Nanobody edits against a DUF1311 domain-containing protein

The target, a DUF1311 domain-containing protein: MRKIARLITPLLLVPLFLGAPTRPAKAQADFDCKAPQTQMAMNVCAGEDYQAADEELNAVWSDLRDARRDSSTWQAILDAQRLWIPFRDAHCNAEAALYEGGSIQPLIRFSCLAHTTRQRTAQLRDLLMQP

The starting nanobody, numbered sequentially along its chain: QVQLVESGGGSVQAGGSLRLSCAASGRTSSIKIMAWFRQAPGKERENVAVIILIYSTKYYAESVKGRFTISRDNAKNTVYLQMNSLKPEDTAVYYCAAGTSLYGNPLAPEQFDYWGQGTQVTVSS

Folding the sequences together gives this model.
């Protein structure tokens, strides 16, 4: 009886990168985010906070990949991250939709993205700290 | 159908501290934003501090940043204003405000549907 070996071609799965949403207008670098006073400044500064949260996540993700990429658990970690990215985006879009038509909507969306991204970063740090 | 009751106002010497409280009652689950405003004699009412409740996002007037802190106790439906390093220019009636919608600039008074009666803060030199 011939055992048909299933050749599972390891598809080179590039980790889904956490693409930052496009930043609000190019003038954002001139805002003082310590005490924004206009709604434009608030929206820009919330976008910058999400970008910072995304950069933190990507740094921890890089450390986790380097620590675990040769372990038997790596595929499960990667699968979880791939499910999490679209979930975060869909959740924050749904939450922002409660404010549809308002000029505050970008602020709410970026605040959601920053919050949920930092929660995920903490989870990935916990995985990194496992023996 | 939201009622707001301020407390904690009074007189204090310059450099002193006060803590204002705003207790919300009624249909409090509909509140999305809370704020402190103030009005000095002969001046327009101005925003002092804002908290957007969903992620506790906070904004401050430039004149109070670093001295005042807005905070919330979710369990009590209460918002606080901790006022440190008080100056005579901080003398005003302080109003608590609440909004049930978020659609525009969170600093604008038009954003807020409900207002407290106000509490006097007097800072002597």
């Amino acid at each position: 009886m011939r055992k048909i070996a299933r050749l599972i071609t390891p598809l080179l799965l590039v980790p889904l990168f956490l693409g930052a949403p496009t930043r609000p207008a190019k003038a954002q670098a001139d805002f003082d985010c310590k005490a924004p006073q206009t709604q434009m400044a608030m929206n820009v500064c919330a976008g910058e906070d999400y970008q910072a949260a995304d950069e933190e996540l990507n740094a921890v993700w890089s450390d986790l990949r380097d620590a675990r990429r040769d372990s038997s658990t790596w595929q499960a970690i990667l699968d979880a991250q791939r499910l999490w990215i679209p979930f975060r985006d869909a959740h924050c879009n749904a939450e922002a939709a409660l404010y549809e038509g308002g000029s505050i909507q970008p602020l709410i969306r970026f605040s959601c993205l920053a919050h949920t991204t930092r929660q995920r970063t903490a989870q990935l740090r916990d995985l990194l700290m496992q023996p | 159908q939201v009622q707001l009751v301020e407390s904690g106002g009074g007189s204090v010497q310059a450099g002193g501290s006060l803590r204002l409280s705003c207790a919300a009652s009624g249909r409090t689950s509909s509140i999305k934003i809370m704020a402190w405003f103030r009005q000095a004699p002969g001046k327009e009412r101005e925003n002092v501090a804002v908290i957007i409740l969903i992620y506790s996002t906070k904004y401050y007037a430039e004149s109070v940043k670093g001295r005042f802190t807005i905070s919330r106790d979710n369990a009590k439906n209460t918002v606080y204003l901790q006022m440190n390093s008080l100056k005579p220019e901080d003398t005003a009636v302080y109003y608590c405000a609440a909004g049930t919608s978020l659609y525009g600039n969170p600093l604008a008074p038009e954003q807020f549907d409900y207002w407290g009666q106000g509490t006097q803060v007097t800072v002597s030199s």

All structures here were predicted, and every binding outcome was computed from their interfaces rather than measured.

1. G104Q with L107P was predicted to render the binder far less potent than the starting design. In CDR3, G104 had grazed target Q39, S103 and I104, while L107 had rested against target Q37 and M42. The variant could not be placed reliably. Crowding from glutamine or a backbone constrained by proline could have been responsible, but the effects were not separable.

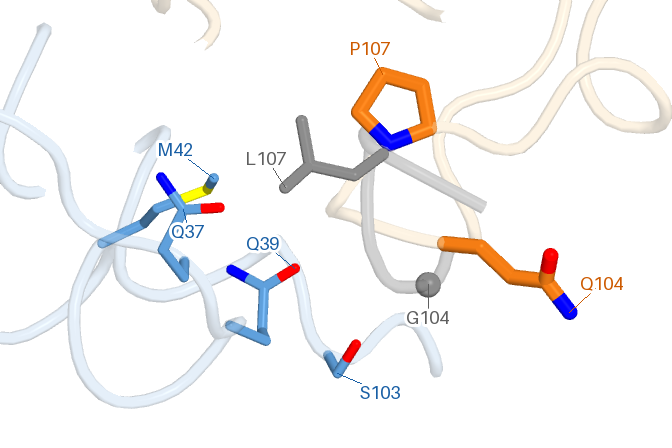
G104Q and L107P near target Q37, Q39, M42 and S103, with old side chains gray, new ones orange and target residues blue. Only one of the repeated predictions is pictured each time, with dashes for its possible hydrogen bonds; the text follows the consensus of the predictions, so the two can differ.

2. With Y55Q and G104R, predicted binding went down sharply. Y55 in CDR2 had hydrogen-bonded to target E95 and packed against the helical residues E95, S111, C112 and H115. No dependable complex emerged. Glutamine probably could not replace the ring's broad surface, though arginine at the lightly contacting binder position 104 may also have interfered.

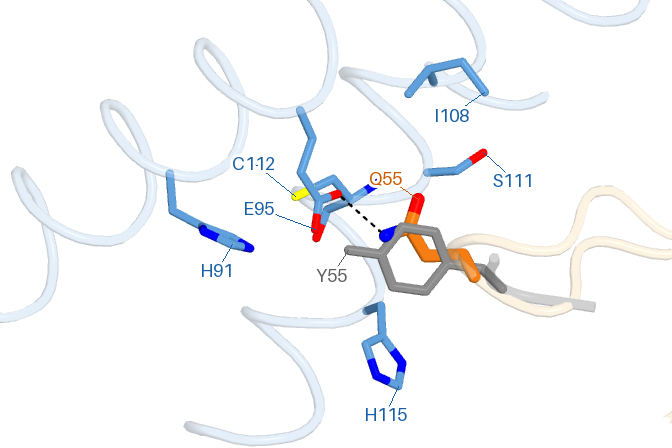
Y55Q among target H91, E95, I108, S111, C112 and H115.

3. L107Y likely made a far looser binder, by prediction, than the working design, still the starting sequence. The leucine had lain against target Q37 and M42, and with tyrosine the binding mode became uncertain. A rigid aromatic ring may have fitted poorly where an aliphatic side chain had met the methionine.

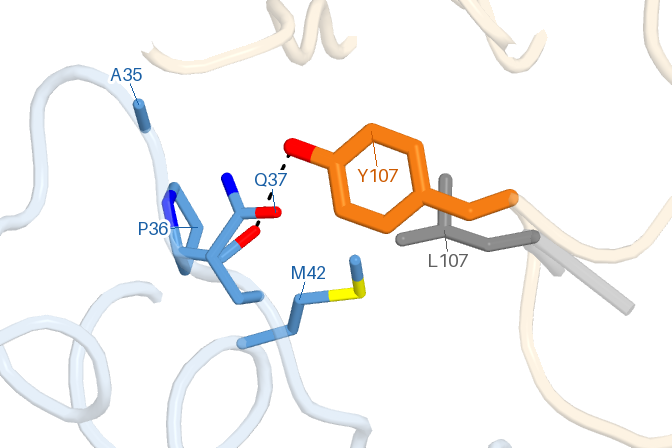
L107Y beside target A35, P36, Q37 and M42.

4. P106Y rendered the modelled binder much less potent than the working design. This CDR3 proline had sat on target M42 and I104, and its replacement left no convincing pose. Proline offers a compact nonpolar surface and restrains the backbone, and either property may have mattered.

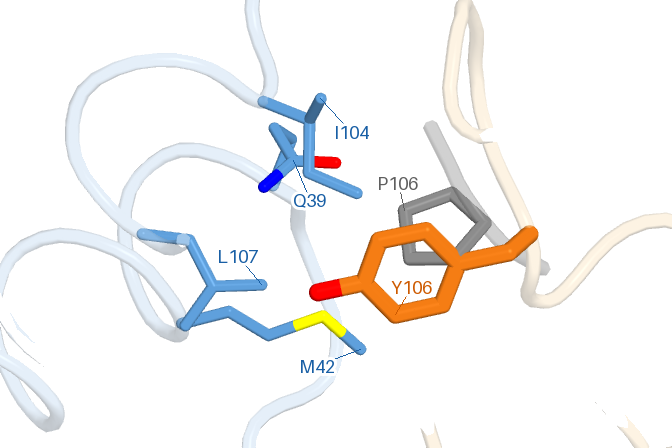
P106Y with target Q39, M42, I104 and L107.

5. For I52V, computed binding fell steeply. I52 in CDR2 had only brushed target I104, L107 and I108, yet removing one methyl group left the nanobody without a reliable placement. Such light contacts did not readily explain so large a loss.

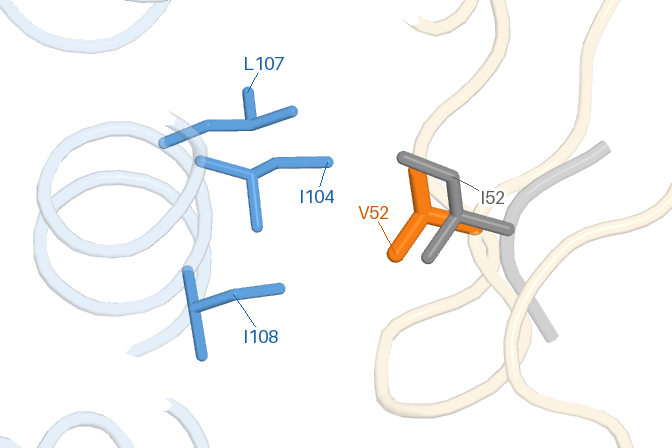
I52V near target I104, L107 and I108.

6. L107E was expected to make the binder far looser than the working design. Leucine's packing on target Q37 and M42 gave way to an unresolved interface. A carboxylate beside methionine would probably pay for shedding water without gaining a complementary charge.

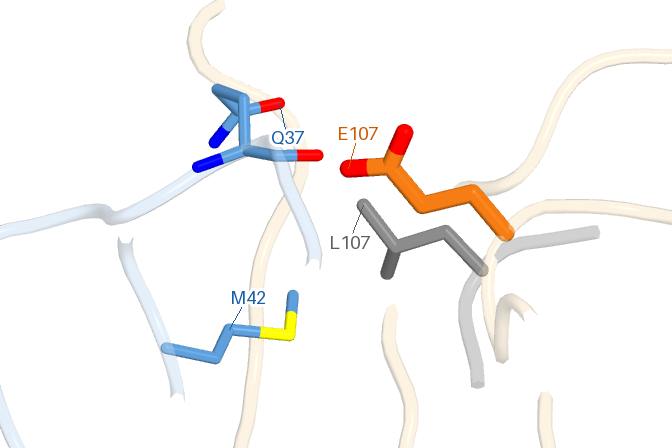
L107E, overlaid on the earlier design's pose, with target Q37 and M42.

7. L102E left the binder far less potent in the prediction. L102 in CDR3 had nestled against target Y99 and I104, whereas the glutamate variant had no trustworthy pose. That aromatic and aliphatic patch presumably suited a hydrophobic partner better than a charged one.

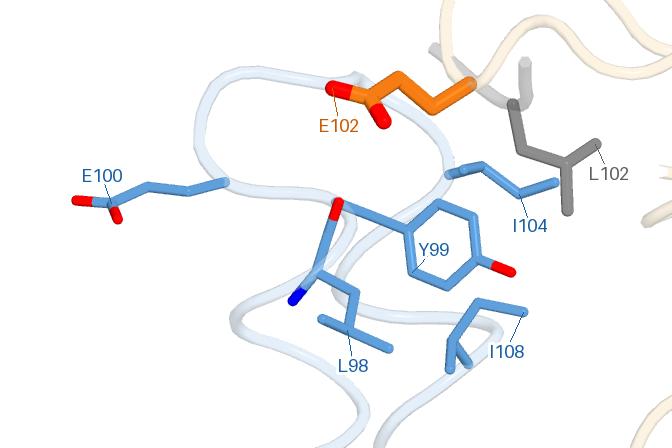
L102E beside target L98, Y99, E100, I104 and I108.

8. With P106D, modelled binding dropped heavily. Proline had covered target M42 and I104, and no clear arrangement formed with aspartate. Since a small acid had now fared as poorly as a large aromatic, excess bulk alone seemed an unlikely explanation.

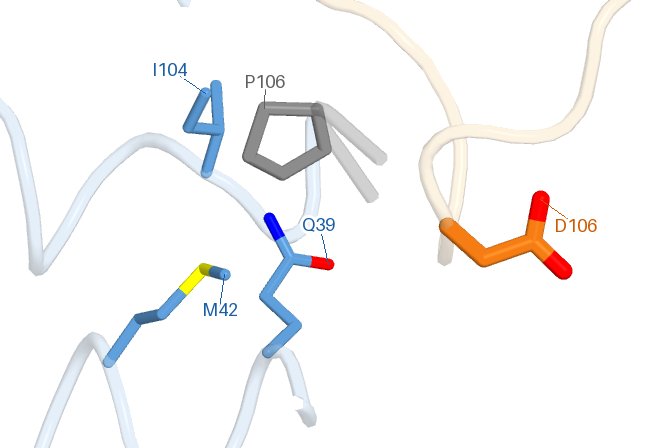
P106D, overlaid on the earlier design's pose, with target Q39, M42 and I104.

9. L102I with P106D likely made a much looser binder, as computed. Both original residues had met target I104, with the leucine also reaching Y99 and the proline M42. The new contacts could not be assigned with confidence. Because P106D alone had already caused a large loss, this said little about isoleucine at binder position 102.

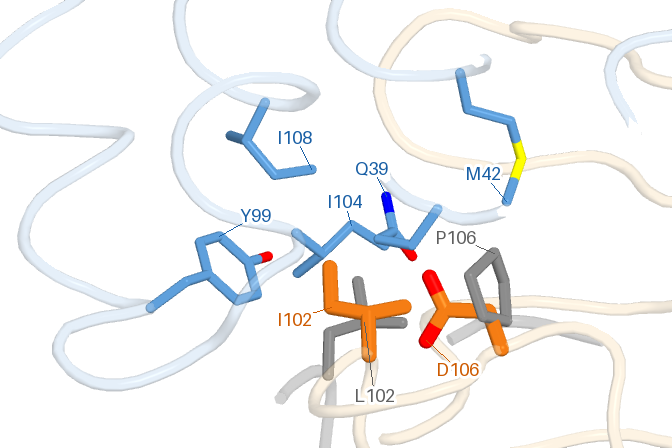
L102I and P106D with target Q39, M42, Y99, I104 and I108.

10. T57K was predicted to render the binder more potent than the working design. The CDR2 threonine had scarcely reached target S111, while lysine packed against it. The longer side chain plausibly added contact with that helix. Target D49 lay nearby, but no salt bridge to it was evident. T57K was carried forward.

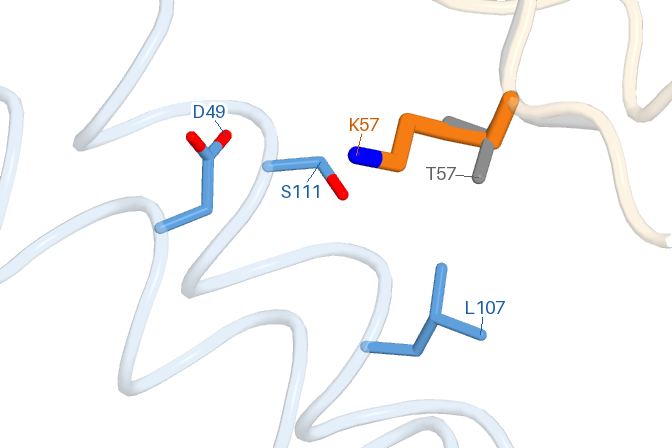
T57K near target D49, L107 and S111.

11. With L107M and A108L, predicted binding went up from that of the T57K design. Methionine kept leucine's contacts with target Q37 and M42, and binder position 108 had no consistent target partner before or after. A flexible nonpolar chain may have settled better on that patch, or L108 may have influenced CDR3 indirectly. Neither edit could be credited alone, and both entered the working design.

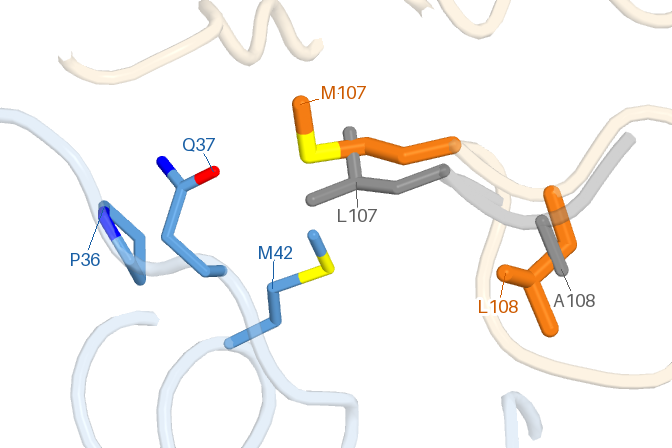
L107M and A108L with target P36, Q37 and M42.

12. Y103S likely made the modelled binder tighter than the working design. With either side chain, this CDR3 residue formed main-chain hydrogen bonds with the backbone of target S103 and I104. The unchanged contacts did not explain the gain, though they showed that the pairing needed no aromatic ring. Y103S was kept.

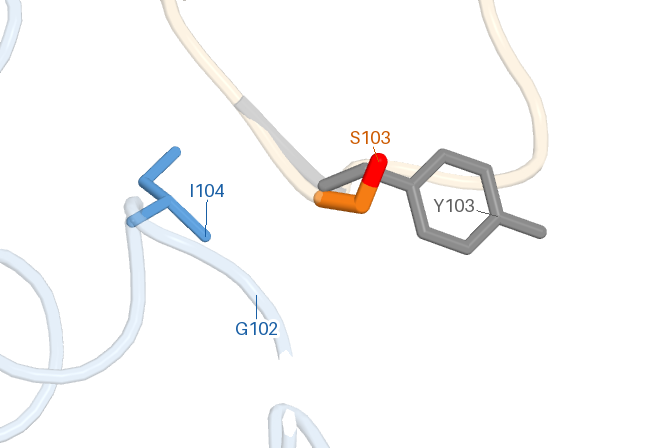
Y103S beside target G102 and I104.

13. I52M with P106F was computed to render the binder far less potent than the working design. M52 preserved the packing that I52 by now made on target L107, and F106 touched target M42 and I104, where proline had been packing only on M42. Binder K57 gained a salt bridge to target D49. However, binder I54 lost its contact with target E95, and binder S103 lost its backbone bonds to target S103 and I104. One or both edits may have shifted the loops, at a cost the new contacts did not repay.

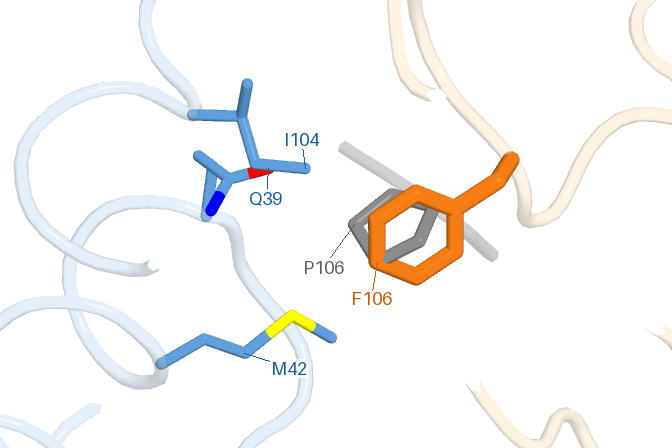
P106F near target Q39, M42 and I104.

14. For Y55N, expected binding went far down. Tyrosine had supplied a hydrogen bond to target E95 and packing across E95, S111, C112 and H115, while asparagine yielded no credible complex. This single edit suggested that a short amide lacked the reach and surface needed there, consistent with the earlier variant containing Y55Q.

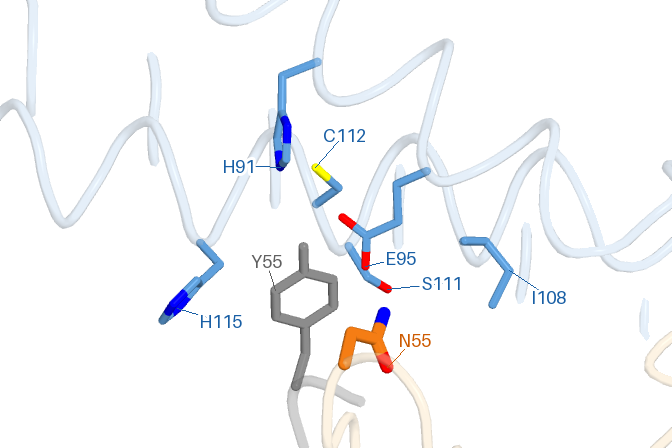
Y55N among target H91, E95, I108, S111, C112 and H115.

15. P109E likely made the binder neither tighter nor looser in the prediction. Neither proline nor glutamate at this CDR3 position engaged the target consistently, which probably explained why the charge was tolerated. The working design retained proline.

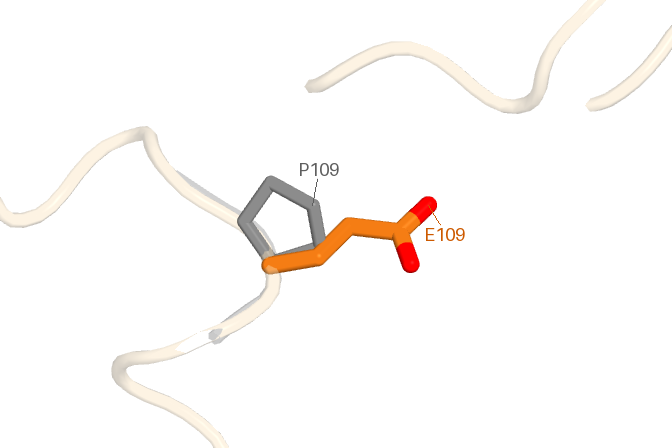
P109E, with no target residue close enough to be drawn.

16. S56D was predicted to leave the binder about as potent as the working design. This CDR2 position made no lasting target contact with either side chain. Binder I52 lost its packing on target L107, apparently at little net cost. The edit was not carried forward.

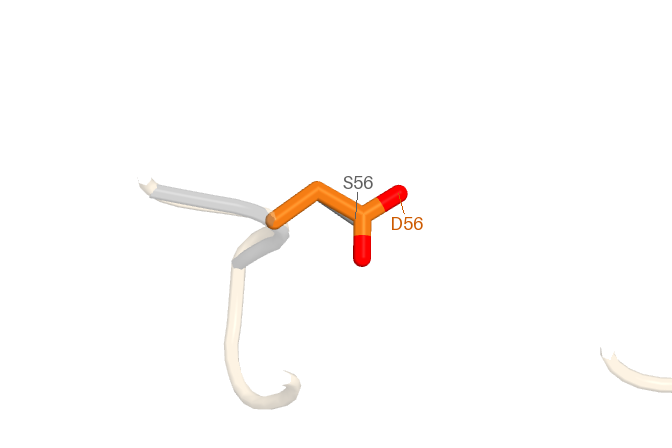
S56D, with no target residue near enough to be shown.

The best design was variant 12, which carried T57K, Y103S, L107M and A108L. It had a confidently modelled interface and was predicted to bind far better than the start.

Its sequence: QVQLVESGGGSVQAGGSLRLSCAASGRTSSIKIMAWFRQAPGKERENVAVIILIYSKKYYAESVKGRFTISRDNAKNTVYLQMNSLKPEDTAVYYCAAGTSLSGNPMLPEQFDYWGQGTQVTVSS

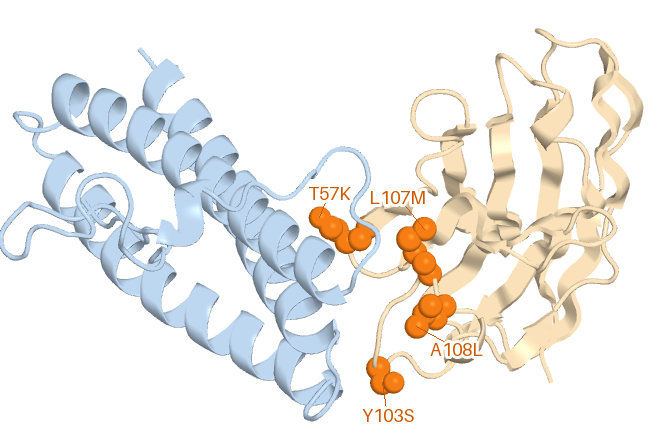
The whole final complex, with the target pale blue, the binder pale orange and side chains that differ from the start as orange spheres.

The predictions favored an interface carried by CDR2 and CDR3. In CDR2, they favored tyrosine at 55 against target E95, S111, C112 and H115, the longer lysine over threonine at 57 against target S111, and keeping isoleucine at 52. In CDR3, they favored leucine at 102 against target Y99 and I104, proline at 106 on target M42, and an aliphatic side chain at 107 against target Q37 and M42, best as methionine accompanied by binder L108. Binder position 103 bonded through its backbone and did better as serine than tyrosine. Binder I54, Y59, Y60, K65 and N105 also made contacts, and binder E62 sat near the like-charged target D32, but none was varied.

The predictions argued against acids at binder positions 102, 106 and 107, aromatics at 106 and 107, and shorter side chains at 52 and 55. Both replacements of binder G104 fared poorly, though only alongside other edits. Acids were tolerated, without gain, at binder positions 56 and 109, which lay clear of the target.